Antibody Fv designs against ribonuclease VapC from Actinomycetes

Target sequence: MIYLDSCALVKLVITEQETAALLARLRGHDEEVVTSELALTEVIRVVRRSCYTAQRELRVEPAVLDQRLTAAAEVLDRVDQLVVDTDTLLRAGMFADDPHLGSLDAIHLVCALEIGPDLASFITYDRALAKAAADRGIPVEQPH

Starting design: VH: EVQLVQSGPELKKPGASVKVSCKASGYTFTDHGMNWVRQAPGQGLEWMGWILPRFGIATYADDFKGRFVFSLDTSVSTAYLQISSLKAEDTAVYYCERRGPNSNWGQGTLVTVSS VL: DIQVTQSPSSLSASVGDRVTITCITSTDLVFGANWYQQKPGKVPKLLISGYPRLQPGVPSRFSGSGSGTDFTLTISSLQPEDVATYYCLQQGLIVSTFGQGTKVEIK

Co-folded model of the target and the binder:
Amino acid sequence: MIYLDSCALVKLVITEQETAALLARLRGHDEEVVTSELALTEVIRVVRRSCYTAQRELRVEPAVLDQRLTAAAEVLDRVDQLVVDTDTLLRAGMFADDPHLGSLDAIHLVCALEIGPDLASFITYDRALAKAAADRGIPVEQPH
Amino acid sequence: EVQLVQSGPELKKPGASVKVSCKASGYTFTDHGMNWVRQAPGQGLEWMGWILPRFGIATYADDFKGRFVFSLDTSVSTAYLQISSLKAEDTAVYYCERRGPNSNWGQGTLVTVSS
Amino acid sequence: DIQVTQSPSSLSASVGDRVTITCITSTDLVFGANWYQQKPGKVPKLLISGYPRLQPGVPSRFSGSGSGTDFTLTISSLQPEDVATYYCLQQGLIVSTFGQGTKVEIK
């Protein structure tokens, strides 16, 4: 399995310089692509926020917002979401390795750890999450 | 077992409308997108677009913007394709396909438009 | 929309031959090509998903590959039951596009 966190998924929604490399990485393997159920909220929220100013004014044409929300839905439909149950939430809350790791990053990390030996790669562009995953021996990648 | 069961064949006159249904079973309907695909007699496959039941968002290929409308009834796990102002060139088999790593196709619905 | 060119449009080969079908896209911003088989009078069947993933129950003689904008379906040893029309579906970020199809026949 290849696990993508929400920052990686957003690169498939909003084209950035890493998008082509990320797509090439996903095409190059016979591996199931997964994320957390948390991504259903995070990806859509990030995409919406990207279209507004700090003053909550729309800073793109309405058609661009619609296109990005459609792309977010399409990306989320292409990947399987691992369930975030009470046990997952408790393990994420009790995660002791980095006391400054944010709640959302801890949930992604615990979801990836629950995959166990079947986890071939963990793709994130967040430095704190990448370090926390690498410290647990998870193969971390940042296609660029 | 995943199954997509489509409504039966339709014979229509030009200018009429048709609504093709695609009833899904064997999976959580809102977890997977639904593609619509057209195949005119003796022709290749055309991707018409898709609808995402979880989000209620439909996307259409350029040639299918206008007279073609995708819709859902999630209470009965059913996707619909409605075609208005039917033309002879709309004569085709219309397929629904569950999008995802394990694709499943409906059996197809023949729509015949003739005067 | 993405432009897709599938080649050849038809081919005729002997049992045991290696067959190659190519699908070229106008952009590399794609998830990859799905490959479908359609036998006469039947519904299409997915053989290979965009992560060159062989579908359950599909013989191992079928394989997919892709590089940049070029995607290939290979049948390593053509069998009589492989007579069909093959389609690539290129999956863009928002819209997808079928190739025009390749009709495969036995000599």

The site was mostly helical, centred on target residues Thr70 to Gln81. Acidic Glu74 and Asp77 lay beside basic Arg78, with a largely hydrophobic patch around Leu12, Leu23 and Leu26 nearby. All structures and binding outcomes here were computed, and none was measured in an assay. Each chain is numbered sequentially, without an antibody numbering scheme. Binder residues are marked VH or VL, and all others belong to the target. Each candidate was made from the best design so far, the incumbent.

1. Carrying lysine in place of VH Leu52, the binder was predicted to bind far more weakly than the incumbent, the starting design. This CDR-H2 leucine had packed against Ala73, Glu74 and Asp77, and the variant could not be placed reliably on the target. Despite the nearby acids, the spot probably needed a compact nonpolar side chain lying against the helix.

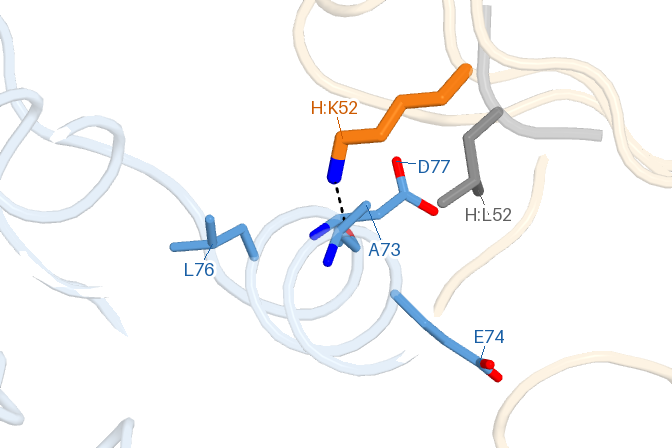
Lysine in place of VH Leu52 near Ala73, Glu74, Leu76 and Asp77, with the old side chain gray, the new one orange and target residues blue. The close-ups each come from a single predicted structure, whose polar contacts are dashed; only those that persist from model to model count as bonds in the text.

2. The variant with arginine in place of VH Gly100 was expected to bind more strongly than the incumbent. The CDR-H3 glycine had made no lasting contact. Arginine hydrogen-bonded to the backbone of Asp77 and Arg78, lay against Arg78 and formed a salt bridge with Asp80. Its reach and charge seemed to suit the end of the helix, where backbone carbonyls are often free, although VL Gln91 lost its hydrogen bond to Arg78. The swap was kept.

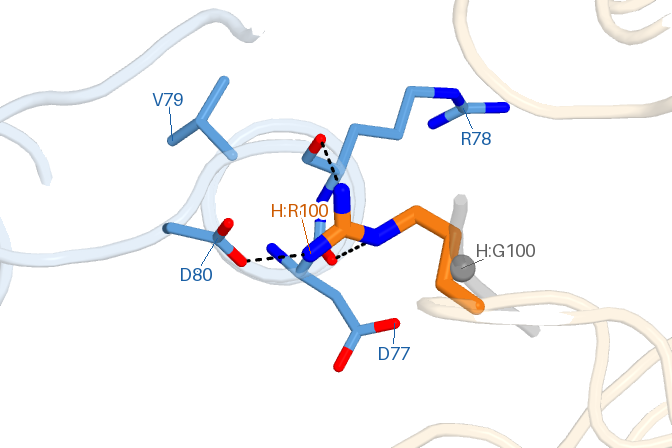
Arginine in place of VH Gly100, with Asp77, Arg78, Val79 and Asp80.

3. Valine in place of VL Phe31 was predicted to be highly unfavorable for binding. The CDR-L1 ring had touched Leu12, Leu23 and Arg78, and with valine no dependable binding arrangement emerged. The short side chain was presumably unable to span those residues.

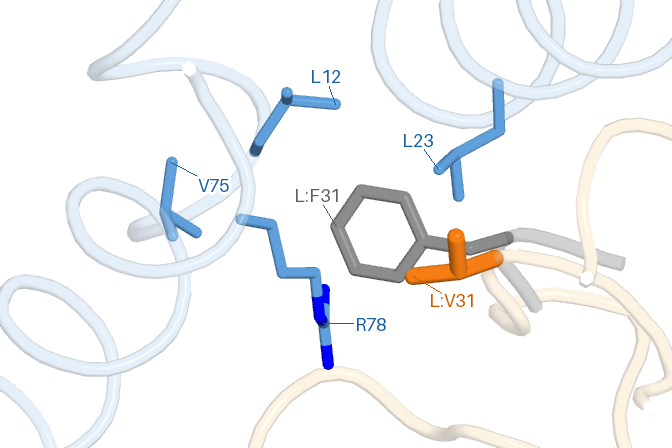
Valine in place of VL Phe31, with Leu12, Leu23, Val75 and Arg78.

4. Modelled binding with threonine in place of VL Ile94 trailed far behind the incumbent's. Isoleucine, in CDR-L3, had rested on Ala71 and Glu74, whereas the variant's position was uncertain. Threonine is similarly branched but smaller and polar, which suggested that nonpolar coverage of the helix mattered here.

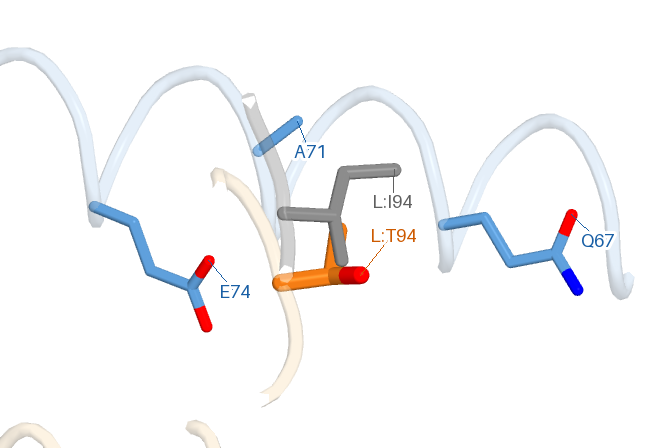
Threonine in place of VL Ile94, with Gln67, Ala71 and Glu74.

5. The binder with histidine in place of VH Gly33 was predicted to underperform the incumbent badly. The CDR-H1 glycine had only grazed Asp77, yet the variant yielded no trustworthy complex. A ring may have been too bulky where the loop approached the helix.

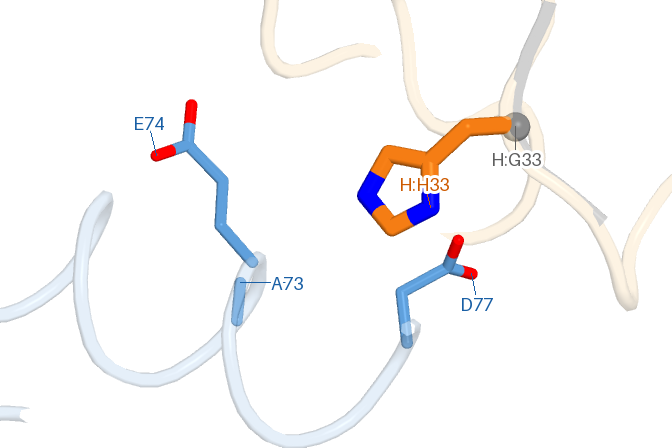
Histidine in place of VH Gly33, laid onto the earlier design's pose, with Ala73, Glu74 and Asp77.

6. With isoleucine in place of VL Phe31, the binder was expected to fall far short of the incumbent. Like valine, it left the model unsure how the binder sat. Hydrophobicity alone apparently could not replace the broad aromatic ring against Leu12, Leu23 and Arg78.

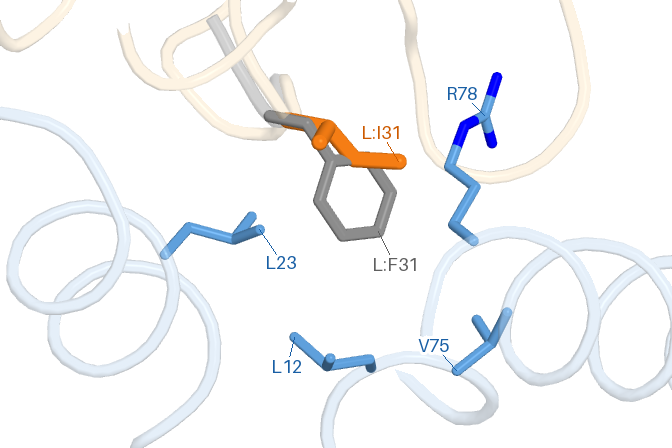
Isoleucine in place of VL Phe31, with Leu12, Leu23, Val75 and Arg78.

7. Carrying phenylalanine in place of VL Tyr51, the binder improved on the incumbent in predicted binding. Either ring at this CDR-L2 position packed against Leu26 and Arg27, so the contacts did not readily explain the gain. Removing the hydroxyl perhaps suited the nonpolar surroundings. The swap was carried forward.

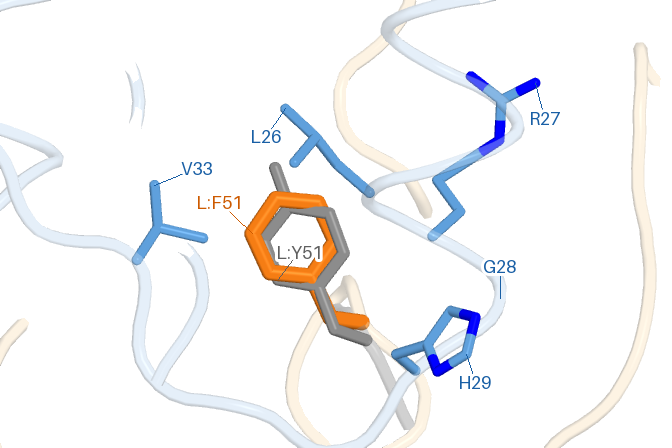
Phenylalanine in place of VL Tyr51, with Leu26, Arg27, Gly28, His29 and Val33.

8. The variant with isoleucine in place of VL Val95 was expected to bind about as well as the incumbent. Neither side chain at this CDR-L3 position touched the target consistently. Contacts gained in CDR-L1 brought no clear benefit, and valine stayed.

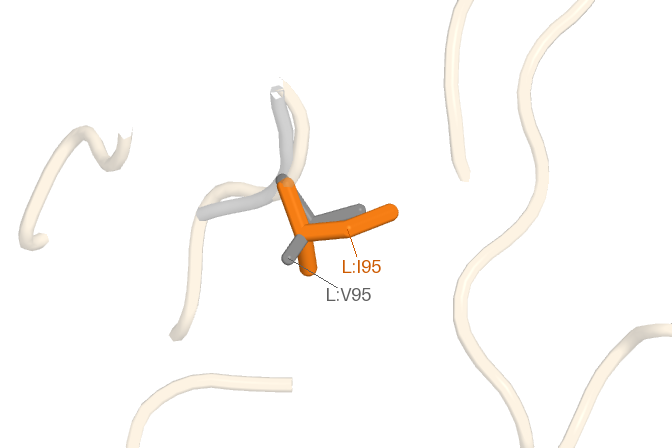
Isoleucine in place of VL Val95, with no target residue close enough to be drawn.

9. Tryptophan in place of VL Phe51 was computed to be favorable for binding. The larger ring retained Leu26 and Arg27, extended to Leu12, Val33, Arg78 and Val79, and hydrogen-bonded to Arg78 through a backbone contact. It probably filled a hydrophobic recess that the smaller rings had only partly covered. CDR-L1 contacts shifted too, with VL Phe31 leaving Leu23 and VL Val30 reaching it. This candidate became the incumbent.

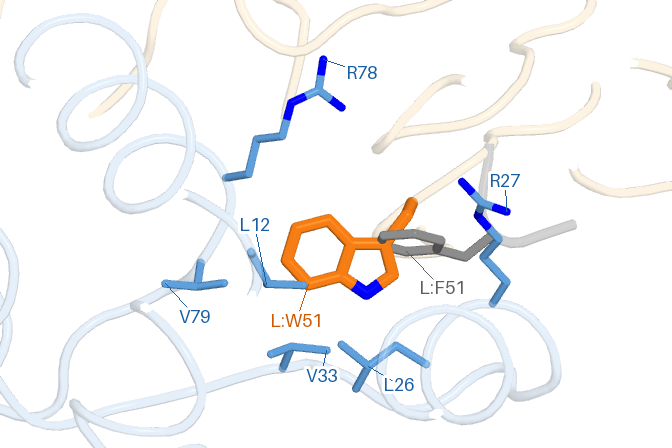
Tryptophan in place of VL Phe51, with the old binder laid onto the new pose beside Leu12, Leu26, Arg27, Val33, Arg78 and Val79.

10. Predicted binding with lysine in place of VH Gly33 fell below the incumbent's. Glycine had made a backbone hydrogen bond to Asp77. Lysine instead formed a salt bridge with Glu74 but brought its positive charge close to Arg78, while VH Arg99 lost its salt bridges to Glu74 and Asp77. The added side chain seemed to disturb a better arrangement than it supplied.

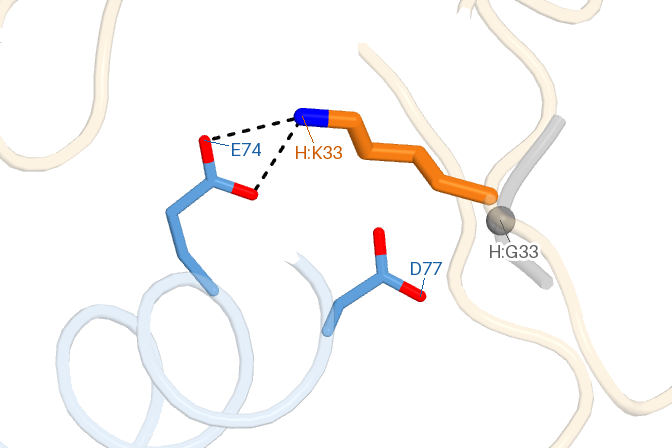
Lysine in place of VH Gly33, with Glu74 and Asp77.

11. The binder with tryptophan in place of VL Leu93 was predicted to do far worse than the incumbent. Leucine, in CDR-L3, had packed against Val13 and Ala71. Tryptophan added Leu12, Thr19 and Leu23, along with hydrogen bonds to the backbone of Leu12 and Val13. However, VH Arg99 lost its salt bridges and VH Trp50 left Thr70. The bulky ring may have gained local contact by shifting VH out of position.

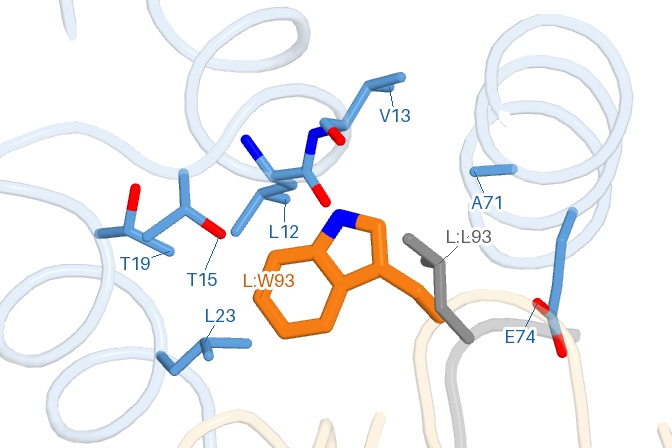
Tryptophan in place of VL Leu93, with Leu12, Val13, Thr15, Thr19, Leu23, Ala71 and Glu74.

12. With tyrosine in place of VH Asp31, the binder was expected to track the incumbent closely. Old and new residues alike only brushed Asp77, so charge and size apparently mattered little at this edge of CDR-H1. Aspartate was retained.

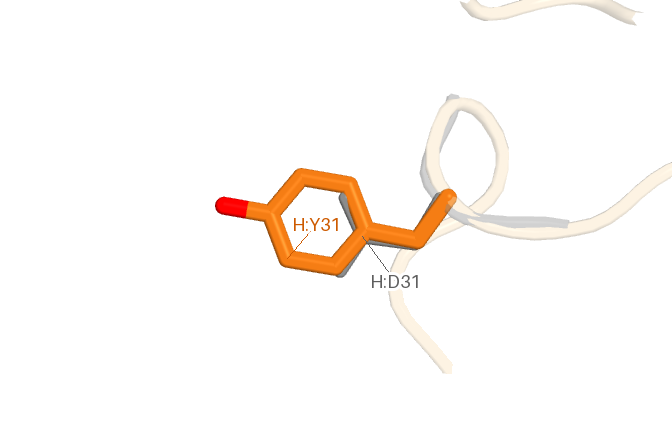
Tyrosine in place of VH Asp31, with no target residue near enough to be shown.

13. Carrying lysine in place of VH Leu52, now on the updated incumbent, the binder was severely impaired in predicted binding. Leucine had been packing against Ala73 and Asp77, and lysine again gave no reliable placement. The gains elsewhere evidently did not make up for this swap.

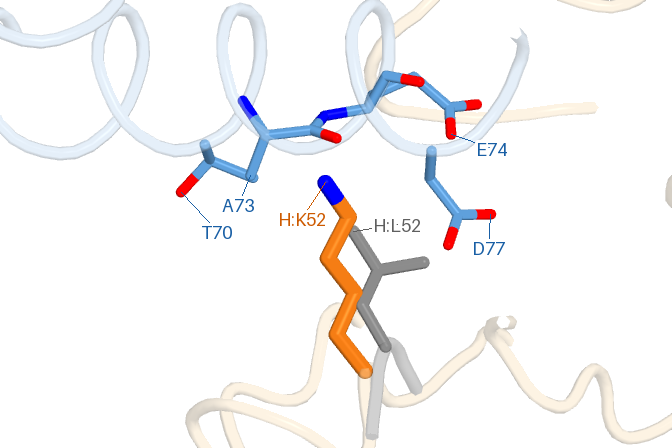
Lysine in place of VH Leu52, laid onto the earlier design's pose, with Thr70, Ala73, Glu74 and Asp77.

14. The variant with lysine in place of VH Arg99 was expected to bind more weakly than the incumbent. The CDR-H3 arginine had formed salt bridges with Glu74 and Asp77 despite its closeness to Arg78. Lysine kept that repulsive neighbour and lost the bridges. Arginine's longer reach and broad guanidinium group were probably needed to span the acids.

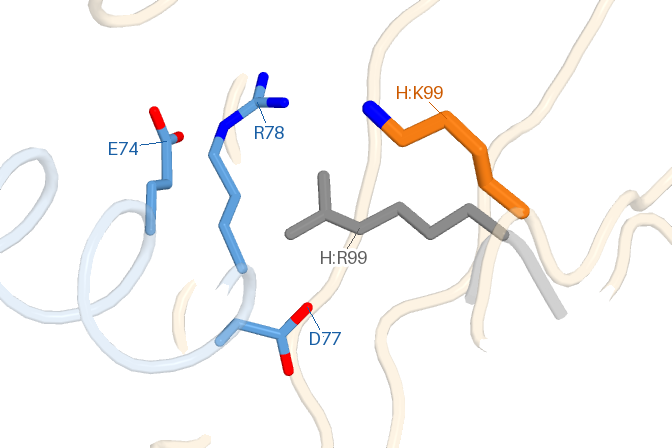
Lysine in place of VH Arg99, with Glu74, Asp77 and Arg78.

15. Phenylalanine in place of VH Arg100 was predicted to be unfavorable for binding. The ring lay against Asp77, Arg78, Val79 and Asp80, but could not reproduce arginine's hydrogen bonds to the target backbone or its salt bridge with Asp80. Neighbouring VH Arg99 also lost its salt bridges. Bulk seemed a poor substitute for polar bonding here.

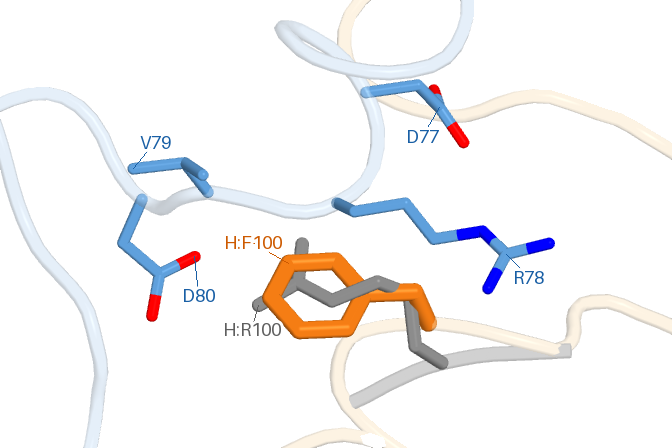
Phenylalanine in place of VH Arg100, with Asp77, Arg78, Val79 and Asp80.

16. Modelled binding with aspartate in place of VH Trp50 surpassed the incumbent's. The contacts did not explain this: the CDR-H2 tryptophan had packed against Thr70 and Glu74, whereas aspartate put a negative charge near Glu74. VH Leu52 regained contact with Glu74, but VL Trp51 lost its hydrogen bond to Arg78. Relief of crowding was one possible reason. The swap was kept.

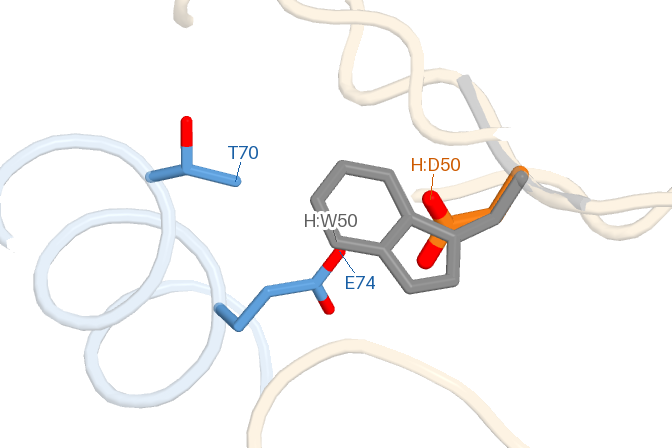
Aspartate in place of VH Trp50, with Thr70 and Glu74.

17. The binder with leucine in place of VH Gly33 was predicted to lag far behind the incumbent. Glycine had hydrogen-bonded to Asp77 through the backbone, and the variant found no convincing position. Aromatic, charged and aliphatic replacements had all fared worse, which pointed to a lack of room for a large side chain.

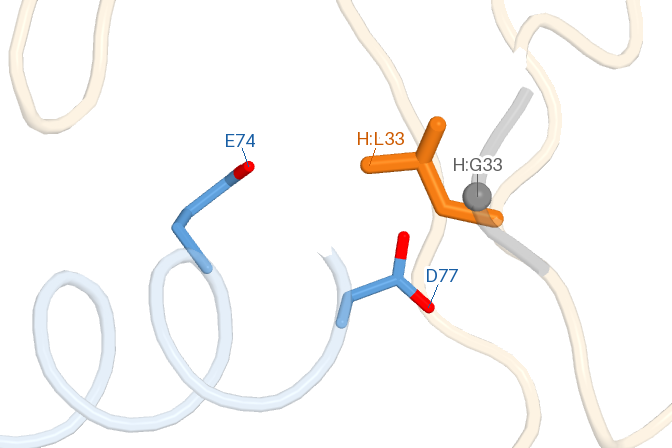
Leucine in place of VH Gly33, with Glu74 and Asp77.

The best design was candidate 16, which carried VH Asp50, VH Arg100 and VL Trp51. Its interface was modelled with confidence, and its predicted binding was far better than that of the starting design.

Final design: VH: EVQLVQSGPELKKPGASVKVSCKASGYTFTDHGMNWVRQAPGQGLEWMGDILPRFGIATYADDFKGRFVFSLDTSVSTAYLQISSLKAEDTAVYYCERRRPNSNWGQGTLVTVSS VL: DIQVTQSPSSLSASVGDRVTITCITSTDLVFGANWYQQKPGKVPKLLISGWPRLQPGVPSRFSGSGSGTDFTLTISSLQPEDVATYYCLQQGLIVSTFGQGTKVEIK

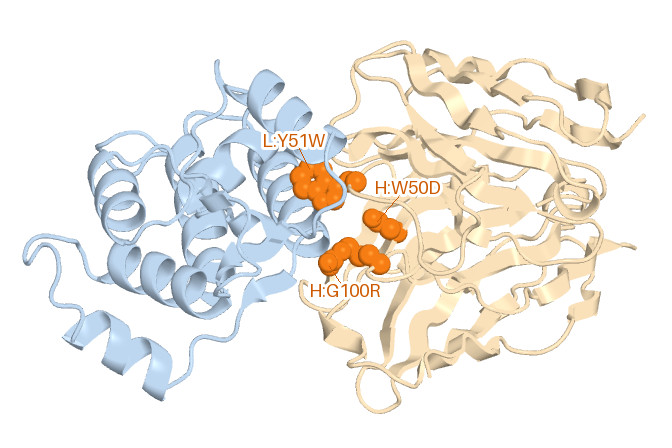
The whole final complex, with the target pale blue, the binder pale orange and side chains that differ from the start as orange spheres.

Against this target, the predictions favored arginine at VH 99 to bridge Glu74 and Asp77, and at VH 100 to engage Asp80 and the nearby backbone. They favored tryptophan at VL 51, which finally packed against Leu12, Leu23, Leu26 and Val33, and phenylalanine at VL 31, against Val75 and Arg78. Medium-sized nonpolar side chains suited VH 52, VL 93 and VL 94, with glycine at VH 33 beside Asp77. Aspartate was preferred to tryptophan at VH 50 for unclear reasons, while the swaps at VH 31 and VL 95 made little difference. VH Arg54, VH Phe55 and VH Ile57 also contacted the target but were never varied.

The predictions argued against large side chains at VH 33, lysine at VH 52 or VH 99, phenylalanine at VH 100, branched aliphatic residues at VL 31, tryptophan at VL 93 and threonine at VL 94. Wherever new contacts came with the loss of the VH Arg99 salt bridges, predicted binding fell.